# Shaping a minibinder against a bacterial DUF3817 protein

The target is a bacterial DUF3817 domain-containing protein.

Target sequence: MNALKQFRLAAIAEGISWPALLFTTYLKYGQNMPEPNQWVGMIHGVLFIAYCFYIAYFYFEEKWALQKCIILFVTAFLPFGTFWAERKYLRP

Starting binder sequence: SELLILLIFLDLYGPQIPFAVFFIAFLLALKSGKSSKEALKIAIIAFEITFHLIQKLQQQLEEELKKELEEERKSGHHHHHREEEEEEEEEQ

Backbone model:
């Protein structure tokens, strides 16, 4: 399904943004280069909110269990957690 | 130093927190019966408040780290007279 595929892509992209965020944090404090961190931070936040709204979409439209949706939301706060969530909950 | 560790942690999670506040505020407003437009306005306000608070906290921690590092530099490598201390007092 296109919607589920889009949700999987959002989870993967959010997960990828964690290594990028970590690297740009090194650039900010280790190399005094803060500009990449500002851009990656914005991208990371946008990917997070997109992921969250896919959770809401599947809760309301596909009637996914609330417990599953809460787990998906909480995993976004774990470094690389959305990779695990994609593997565990988002594959057909 | 503890201040640097706190700044790194805040940089990693800082992008997510305003968007999490936005998401939660949006859903709560919809649950309370607000229209989508009103819920969006409430969520944007919550986002802006949170974003500015995080920026202020980051700025305060960066200033405190800078102050701490300057004190360590003076204490560890102090070969100068009191004139440097007077200059710093004027800046405060």
């Amino acid at each position: 399904m296109n919607a589920l595929k889009q949700f999987r892509l959002a989870a993967i992209a959010e997960g990828i943004s964690w290594p990028a965020l970590l690297f740009t944090t090194y650039l900010k404090y280790g190399q005094n280069m803060p500009e990449p961190n500002q851009w990656v931070g914005m991208i990371h936040g946008v990917l997070f909110i997109a992921y969250c709204f896919y959770i809401a979409y599947f809760y309301f439209e596909e009637k996914w269990a609330l417990q599953k949706c809460i787990i998906l939301f909480v995993t976004a706060f774990l470094p690389f957690g959305t990779f695990w969530a994609e593997r565990k909950y988002l594959r057909p | 130093s503890e201040l640097l560790i706190l700044l790194i942690f805040l940089d990693l999670y800082g992008p997510q927190i305003p968007f999490a506040v936005f998401f939660i505020a949006f859903l709560l407003a919809l649950k309370s019966g607000k229209s989508s437009k009103e819920a969006l306005k409430i969520a944007i306000i919550a986002f802006e408040i949170t974003f500015h608070l995080i920026q202020k906290l980051q700025q305060q921690l960066e200033e405190e780290l800078k102050k701490e590092l300057e004190e360590e530099r003076k204490s560890g490598h102090h070969h100068h007279h009191r004139e440097e201390e007077e200059e710093e007092e004027e800046e405060q």

All structures and outcomes here come from computation, and none has been measured in an experiment.

## Along the two binder helices

Can you say what E71->L, in the binder's second helix, does to the interaction with the target? Nothing notable: the predicted interaction holds, and the starting design remains the incumbent, the best design so far and the basis for the next edit. Neither glutamate nor leucine makes a lasting contact with the target here, so the added hydrophobic surface probably has nothing to bury itself against.

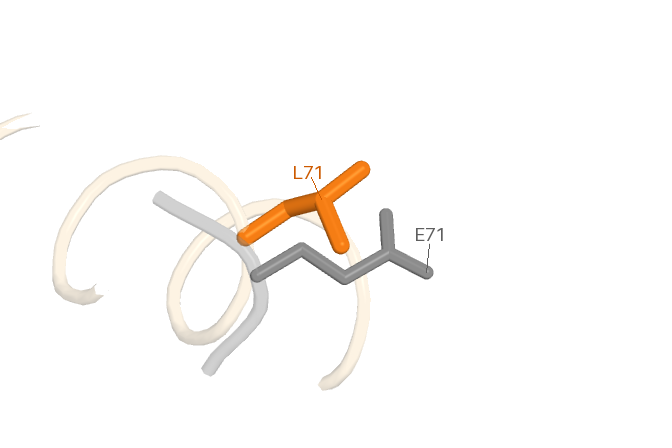
Binder edit E71->L, with the old side chain in gray and the new one in orange; target residues, blue in close-ups, are too distant to appear here. Throughout, dashed lines are the polar contacts of just the one model drawn; the text follows the consensus of the predictions, so the two can differ.

What's the binding verdict on F19->G, in the binder's first helix? Favorable: binding is predicted to be stronger, and this variant becomes the incumbent. The phenylalanine lies against target G45, F48 and I49, whereas glycine only grazes F48 and I49. Binder A20 also loses target F77, binder F22 loses target F53, and binder F23 loses target I49. These losses do not explain the gain, though removing a bulky ring may let the helix settle more comfortably.

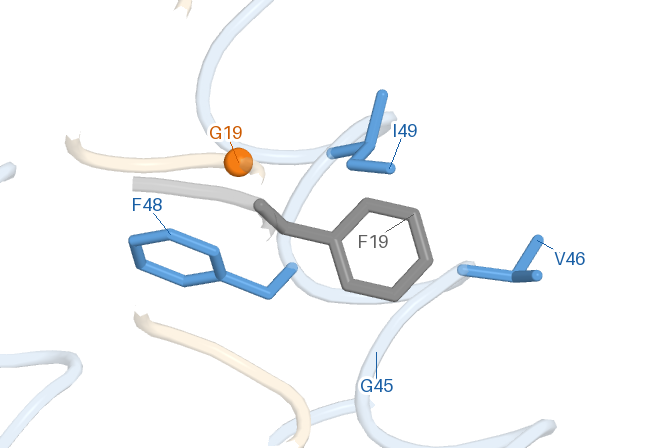
Binder edit F19->G beside target G45, V46, F48 and I49.

Does E62->D, in the second helix, weaken or strengthen the binder's grip? Neither: the modelled grip is essentially unchanged, and the incumbent keeps E62. Glutamate forms a salt bridge with target K28, while aspartate, one carbon shorter, gives up that bridge and merely brushes target Y29. This particular charge pair therefore seems to contribute little.

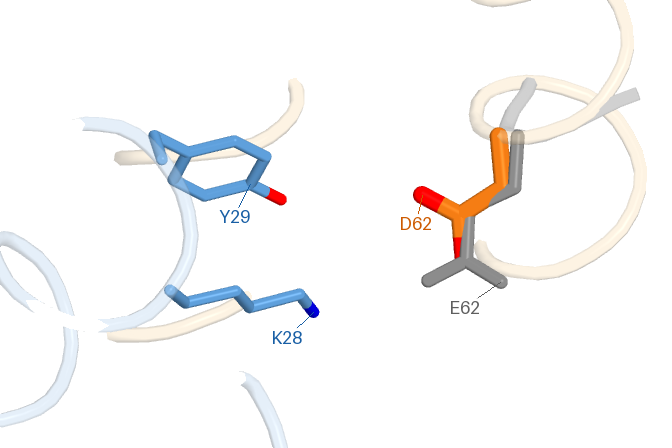
Binder edit E62->D with target K28 and Y29.

What does L12->M, in the binder's first helix, do to the interaction? It loosens the predicted interaction, so L12 stays. Leucine nestles among target W18, L21 and L22, and methionine keeps W18 and L22 but loses L21. Both side chains are hydrophobic, which suggests that shape is the difference: a branched leucine may fill this patch better than a slender, flexible methionine.

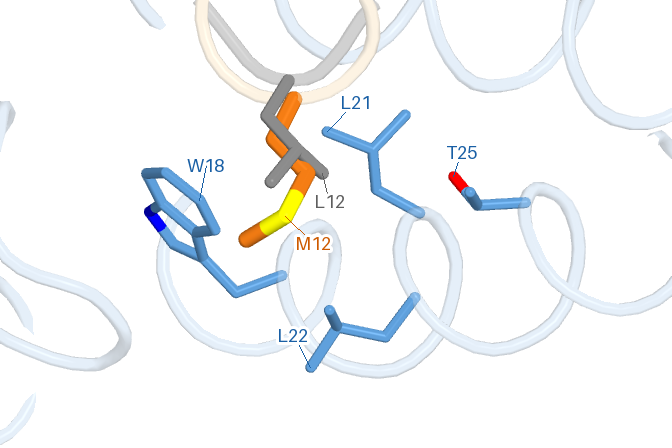
Binder edit L12->M among target W18, L21, L22 and T25.

What's the verdict on I49->K, in the binder's second helix? Favorable: computed binding is stronger, and K49 joins G19 in the incumbent. Binder position 49, not to be confused with the target's own I49, has no persistent contact with the target as either isoleucine or lysine. The contacts leave this gain unexplained, and any effect may be an indirect one on the binder itself.

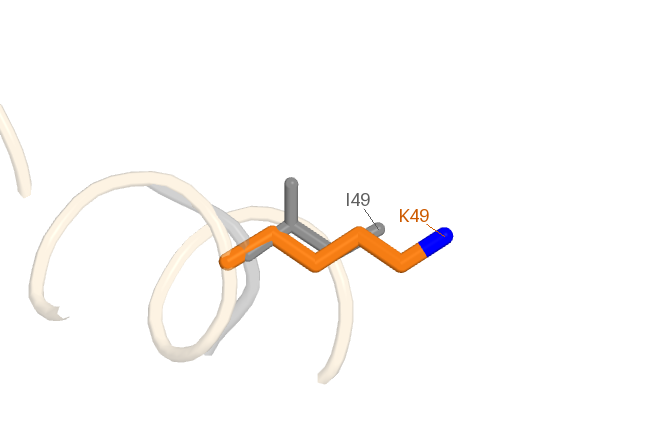
Binder edit I49->K, with no target residue near enough to draw.

Would you expect L65->Y, farther along the second helix, to weaken or strengthen the binder's grip? It strengthens the predicted grip, and Y65 is carried forward. Leucine has no settled partner on the target, but tyrosine reaches target Y29, a ring already contacted by binder L4, L7 and I8. Elsewhere, binder F23 regains target I49, while binder L27 eases away from target F60. The added contact between aromatic side chains is a plausible source of the improvement.

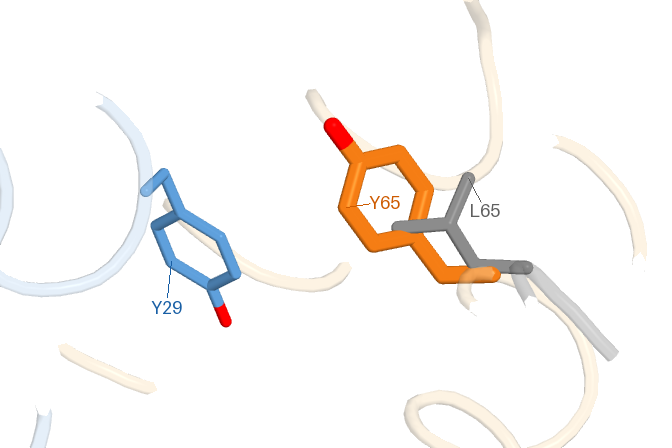
Binder edit L65->Y next to target Y29.

## The first helix across target G41, T25 and F48

Can you say what the binder edit P15->N does to the interaction? It loosens the modelled interaction greatly, and the incumbent keeps P15. Proline rests against target G41 and H44. Asparagine stays against G41 and hydrogen-bonds to its backbone, but lets go of H44. Binder D11 also loses its packing against target Y29, and binder F23 loses target I49 and F53. Proline's compact, rigid ring may set the local helix geometry in a way that a new hydrogen bond cannot replace.

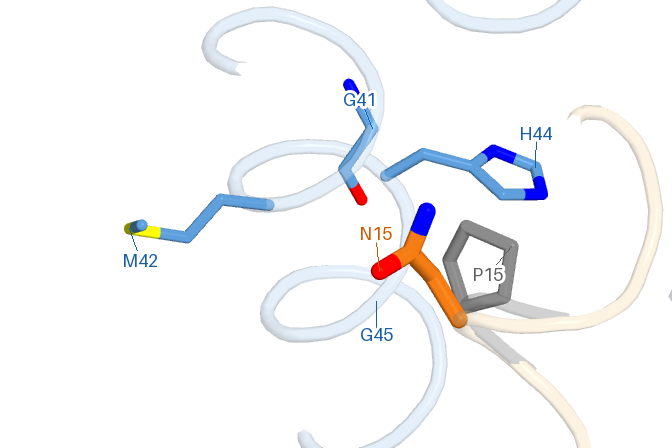
Binder edit P15->N with target G41, M42, H44 and G45.

How does binding fare with I8->E, nearer the start of the same binder helix? Unfavorably: it is predicted to be weaker, so I8 stays. Both side chains touch target T25 and Y29, although binder F23 loses target I49 in the variant. A likely cost is that glutamate brings a charge, which prefers water, into a spot that isoleucine covers with hydrocarbon. The same neighbors need not mean equally good chemistry.

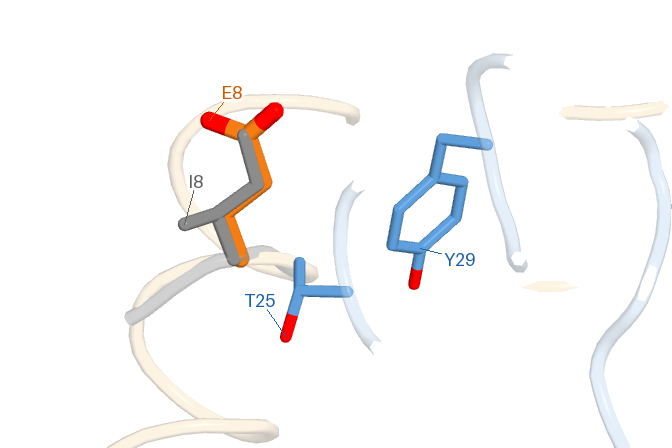
Binder edit I8->E beside target T25 and Y29.

Does A20->D, in the first helix, weaken or strengthen the binder's grip? It weakens the predicted grip severely, and the edit is dropped. In the incumbent, alanine's methyl group tucks against target F48 and F73. The variant cannot be placed reliably on the target, so its contacts are unknown. Presumably a larger, charged side chain is hard to accommodate against these nonpolar rings.

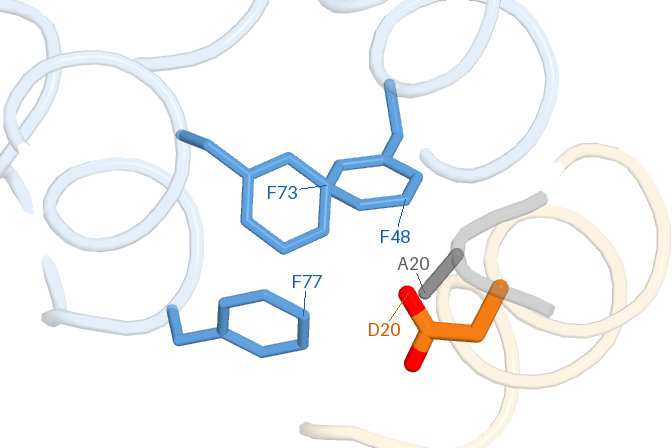
Binder edit A20->D with target F48, F73 and F77.

## Near target K28 and F60

What does Q58->K, in the binder's second helix, do to the interaction? Very little: the computed interaction holds, and the incumbent is unchanged. Glutamine only skims target K28. Lysine puts a second positive charge near it, and binder D11 no longer lies snugly against target Y29. Like charges repel, but these long, flexible side chains may have enough freedom to soften the penalty.

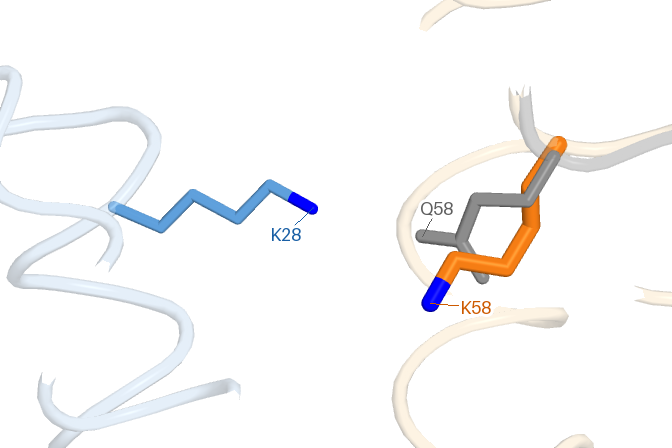
Binder edit Q58->K near target K28.

What's the binding verdict on the neighboring binder edit, Q59->K? Indifferent: no real change is predicted, and Q59 stays. Neither side chain engages the target consistently. Binder D11 gains close contact with target K28 while binder Y65 loses target Y29, and these shifts may roughly offset each other.

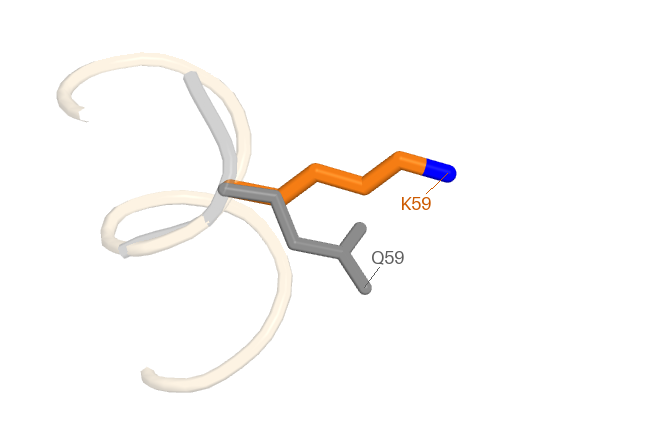
Binder edit Q59->K, with no target residue close enough to show.

Does L27->T, late in the first helix, weaken or strengthen the binder's hold? It weakens the modelled hold, so the incumbent keeps L27. Leucine makes only glancing contact with target Y59 and F60. The shorter, more polar threonine loses even that, and binder F23 loses target A56. Threonine also favors helices less than leucine does, so part of the cost may lie in poorer support for F23, one turn away.

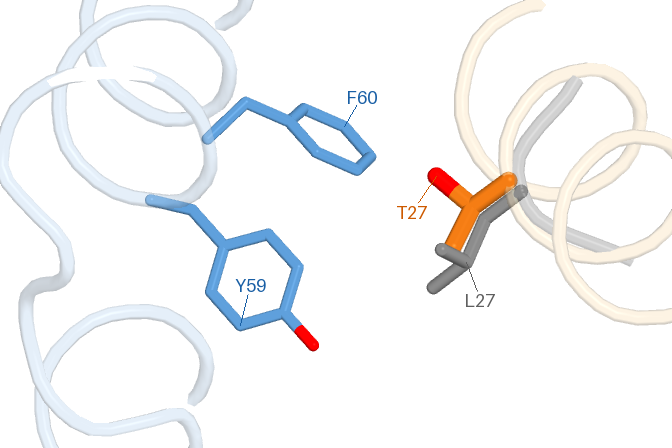
Binder edit L27->T with target Y59 and F60.

## Against target Y29 and I49

Can you say what L7->Y, early in the binder's first helix, does to the interaction? It loosens the predicted interaction sharply and is not kept. Tyrosine touches target Y29, as leucine does, and the losses appear elsewhere: binder I8 parts from target T25, binder L12 from target W18, and binder F23 from target I49. This pattern suggests that a changed shape at position 7 alters how the whole helix sits.

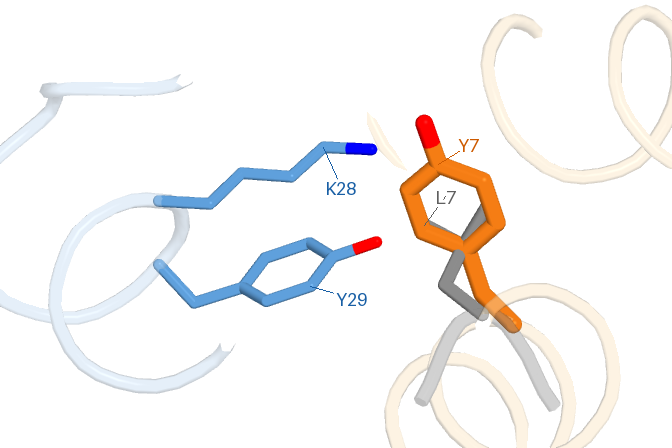
Binder edit L7->Y beside target K28 and Y29.

What's the verdict on F47->Y, in the binder's second helix? Unfavorable: computed binding is weaker, and F47 stays. Phenylalanine presses against target I49, whereas tyrosine hardly reaches it, although binder L27 does regain firmer contact with target F60. The edit adds only a hydroxyl group, which may be awkward to house beside a hydrophobic side chain.

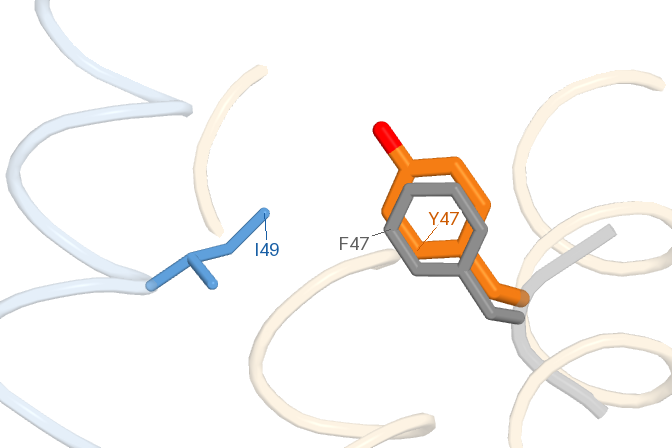
Binder edit F47->Y next to target I49.

Would L7->I, in the first helix, weaken or strengthen the binder's grip? It weakens the predicted grip greatly, and the incumbent stands. Isoleucine still meets target Y29, and binder F23 gains target F73. However, binder I8 loses target T25, binder A20 loses target F73, and binder F23 loses target I49. Isoleucine has the same atoms as leucine but branches closer to the backbone, so extra bulk alone cannot account for this position's sensitivity.

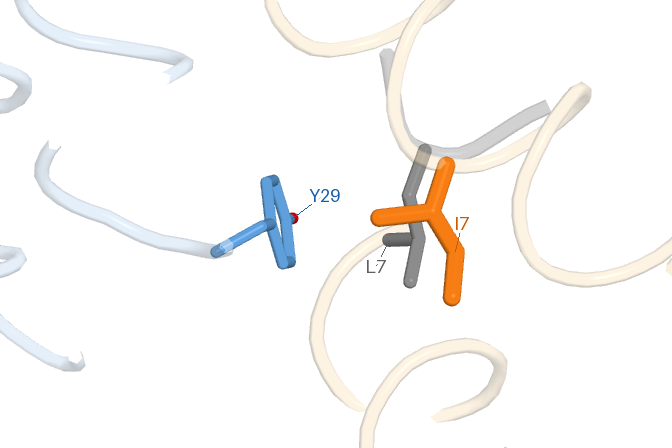
Binder edit L7->I with target Y29.

What does L7->F do to the binder's interaction with the target? It leaves the modelled interaction much looser, so L7 stays. Phenylalanine preserves the contact with target Y29, but binder I8 loses target T25, and binder F23 loses target I49 and F53. Tyrosine, isoleucine and phenylalanine thus all reach the same partner while disturbing binder I8 and F23. The inference that fits them all is that leucine's particular shape helps seat the helix.

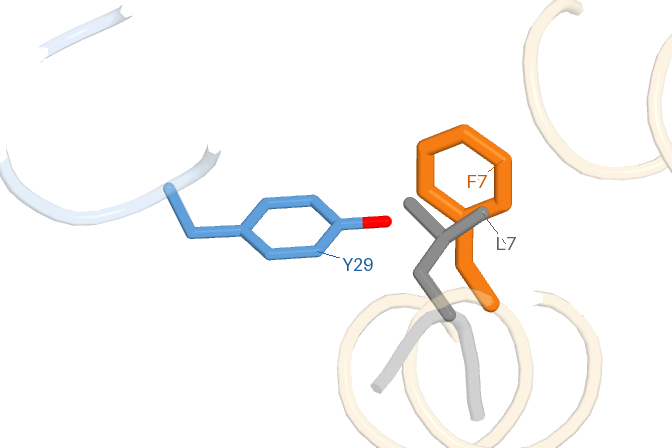
Binder edit L7->F beside target Y29.

## The whole interface

The best design overall carries F19->G, I49->K and L65->Y. It is predicted to bind far better than the starting design, and its interface is modelled with confidence.

Final binder sequence: SELLILLIFLDLYGPQIPGAVFFIAFLLALKSGKSSKEALKIAIIAFEKTFHLIQKLQQQLEEEYKKELEEERKSGHHHHHREEEEEEEEEQ

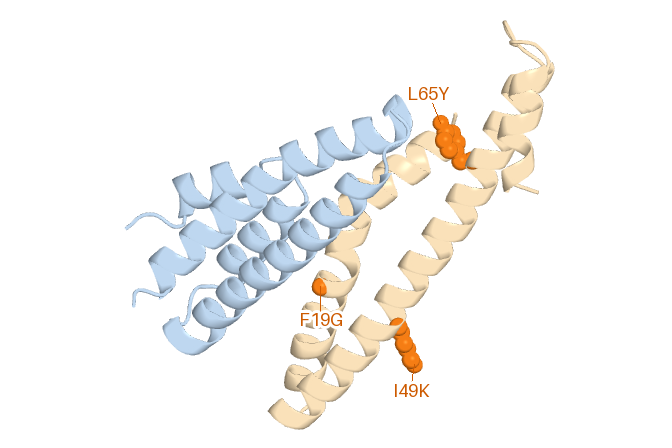
The final complex, with the target in pale blue, the binder in pale orange and the side chains that differ from the start as orange spheres.

The predictions favor a closely fitted, largely hydrophobic first helix. Around target T25 and Y29, they prefer leucine at binder position 7 and nonpolar isoleucine at 8, helped by a tyrosine at 65 from the second helix. Farther along the binder, they favor leucine at 12 against target W18, L21 and L22, proline at 15 against target G41 and H44, glycine over phenylalanine at 19, and a small, uncharged alanine at 20 against target F48 and F73. Binder L27 and F47 fare better than their more polar replacements, and lysine is favored at binder position 49 for reasons the contacts do not reveal.

Other binder residues carry the modelled interface but are never edited, so their preferences remain untested. Binder D11 forms a salt bridge with target K28 and a hydrogen bond with target Y29. Binder Y13 hydrogen-bonds to the backbone of target F77, and binder Q16 to target E14, H44 and the backbone of A76. Binder L4, F23 and L30 add hydrophobic contact.

The predictions are indifferent to the edits tried at binder positions 58, 59, 62 and 71. They favor avoiding negative charge at 8 and 20, added polarity at 15, 27 and 47, and changes of shape at 7 and 12, even when the substitution looks conservative.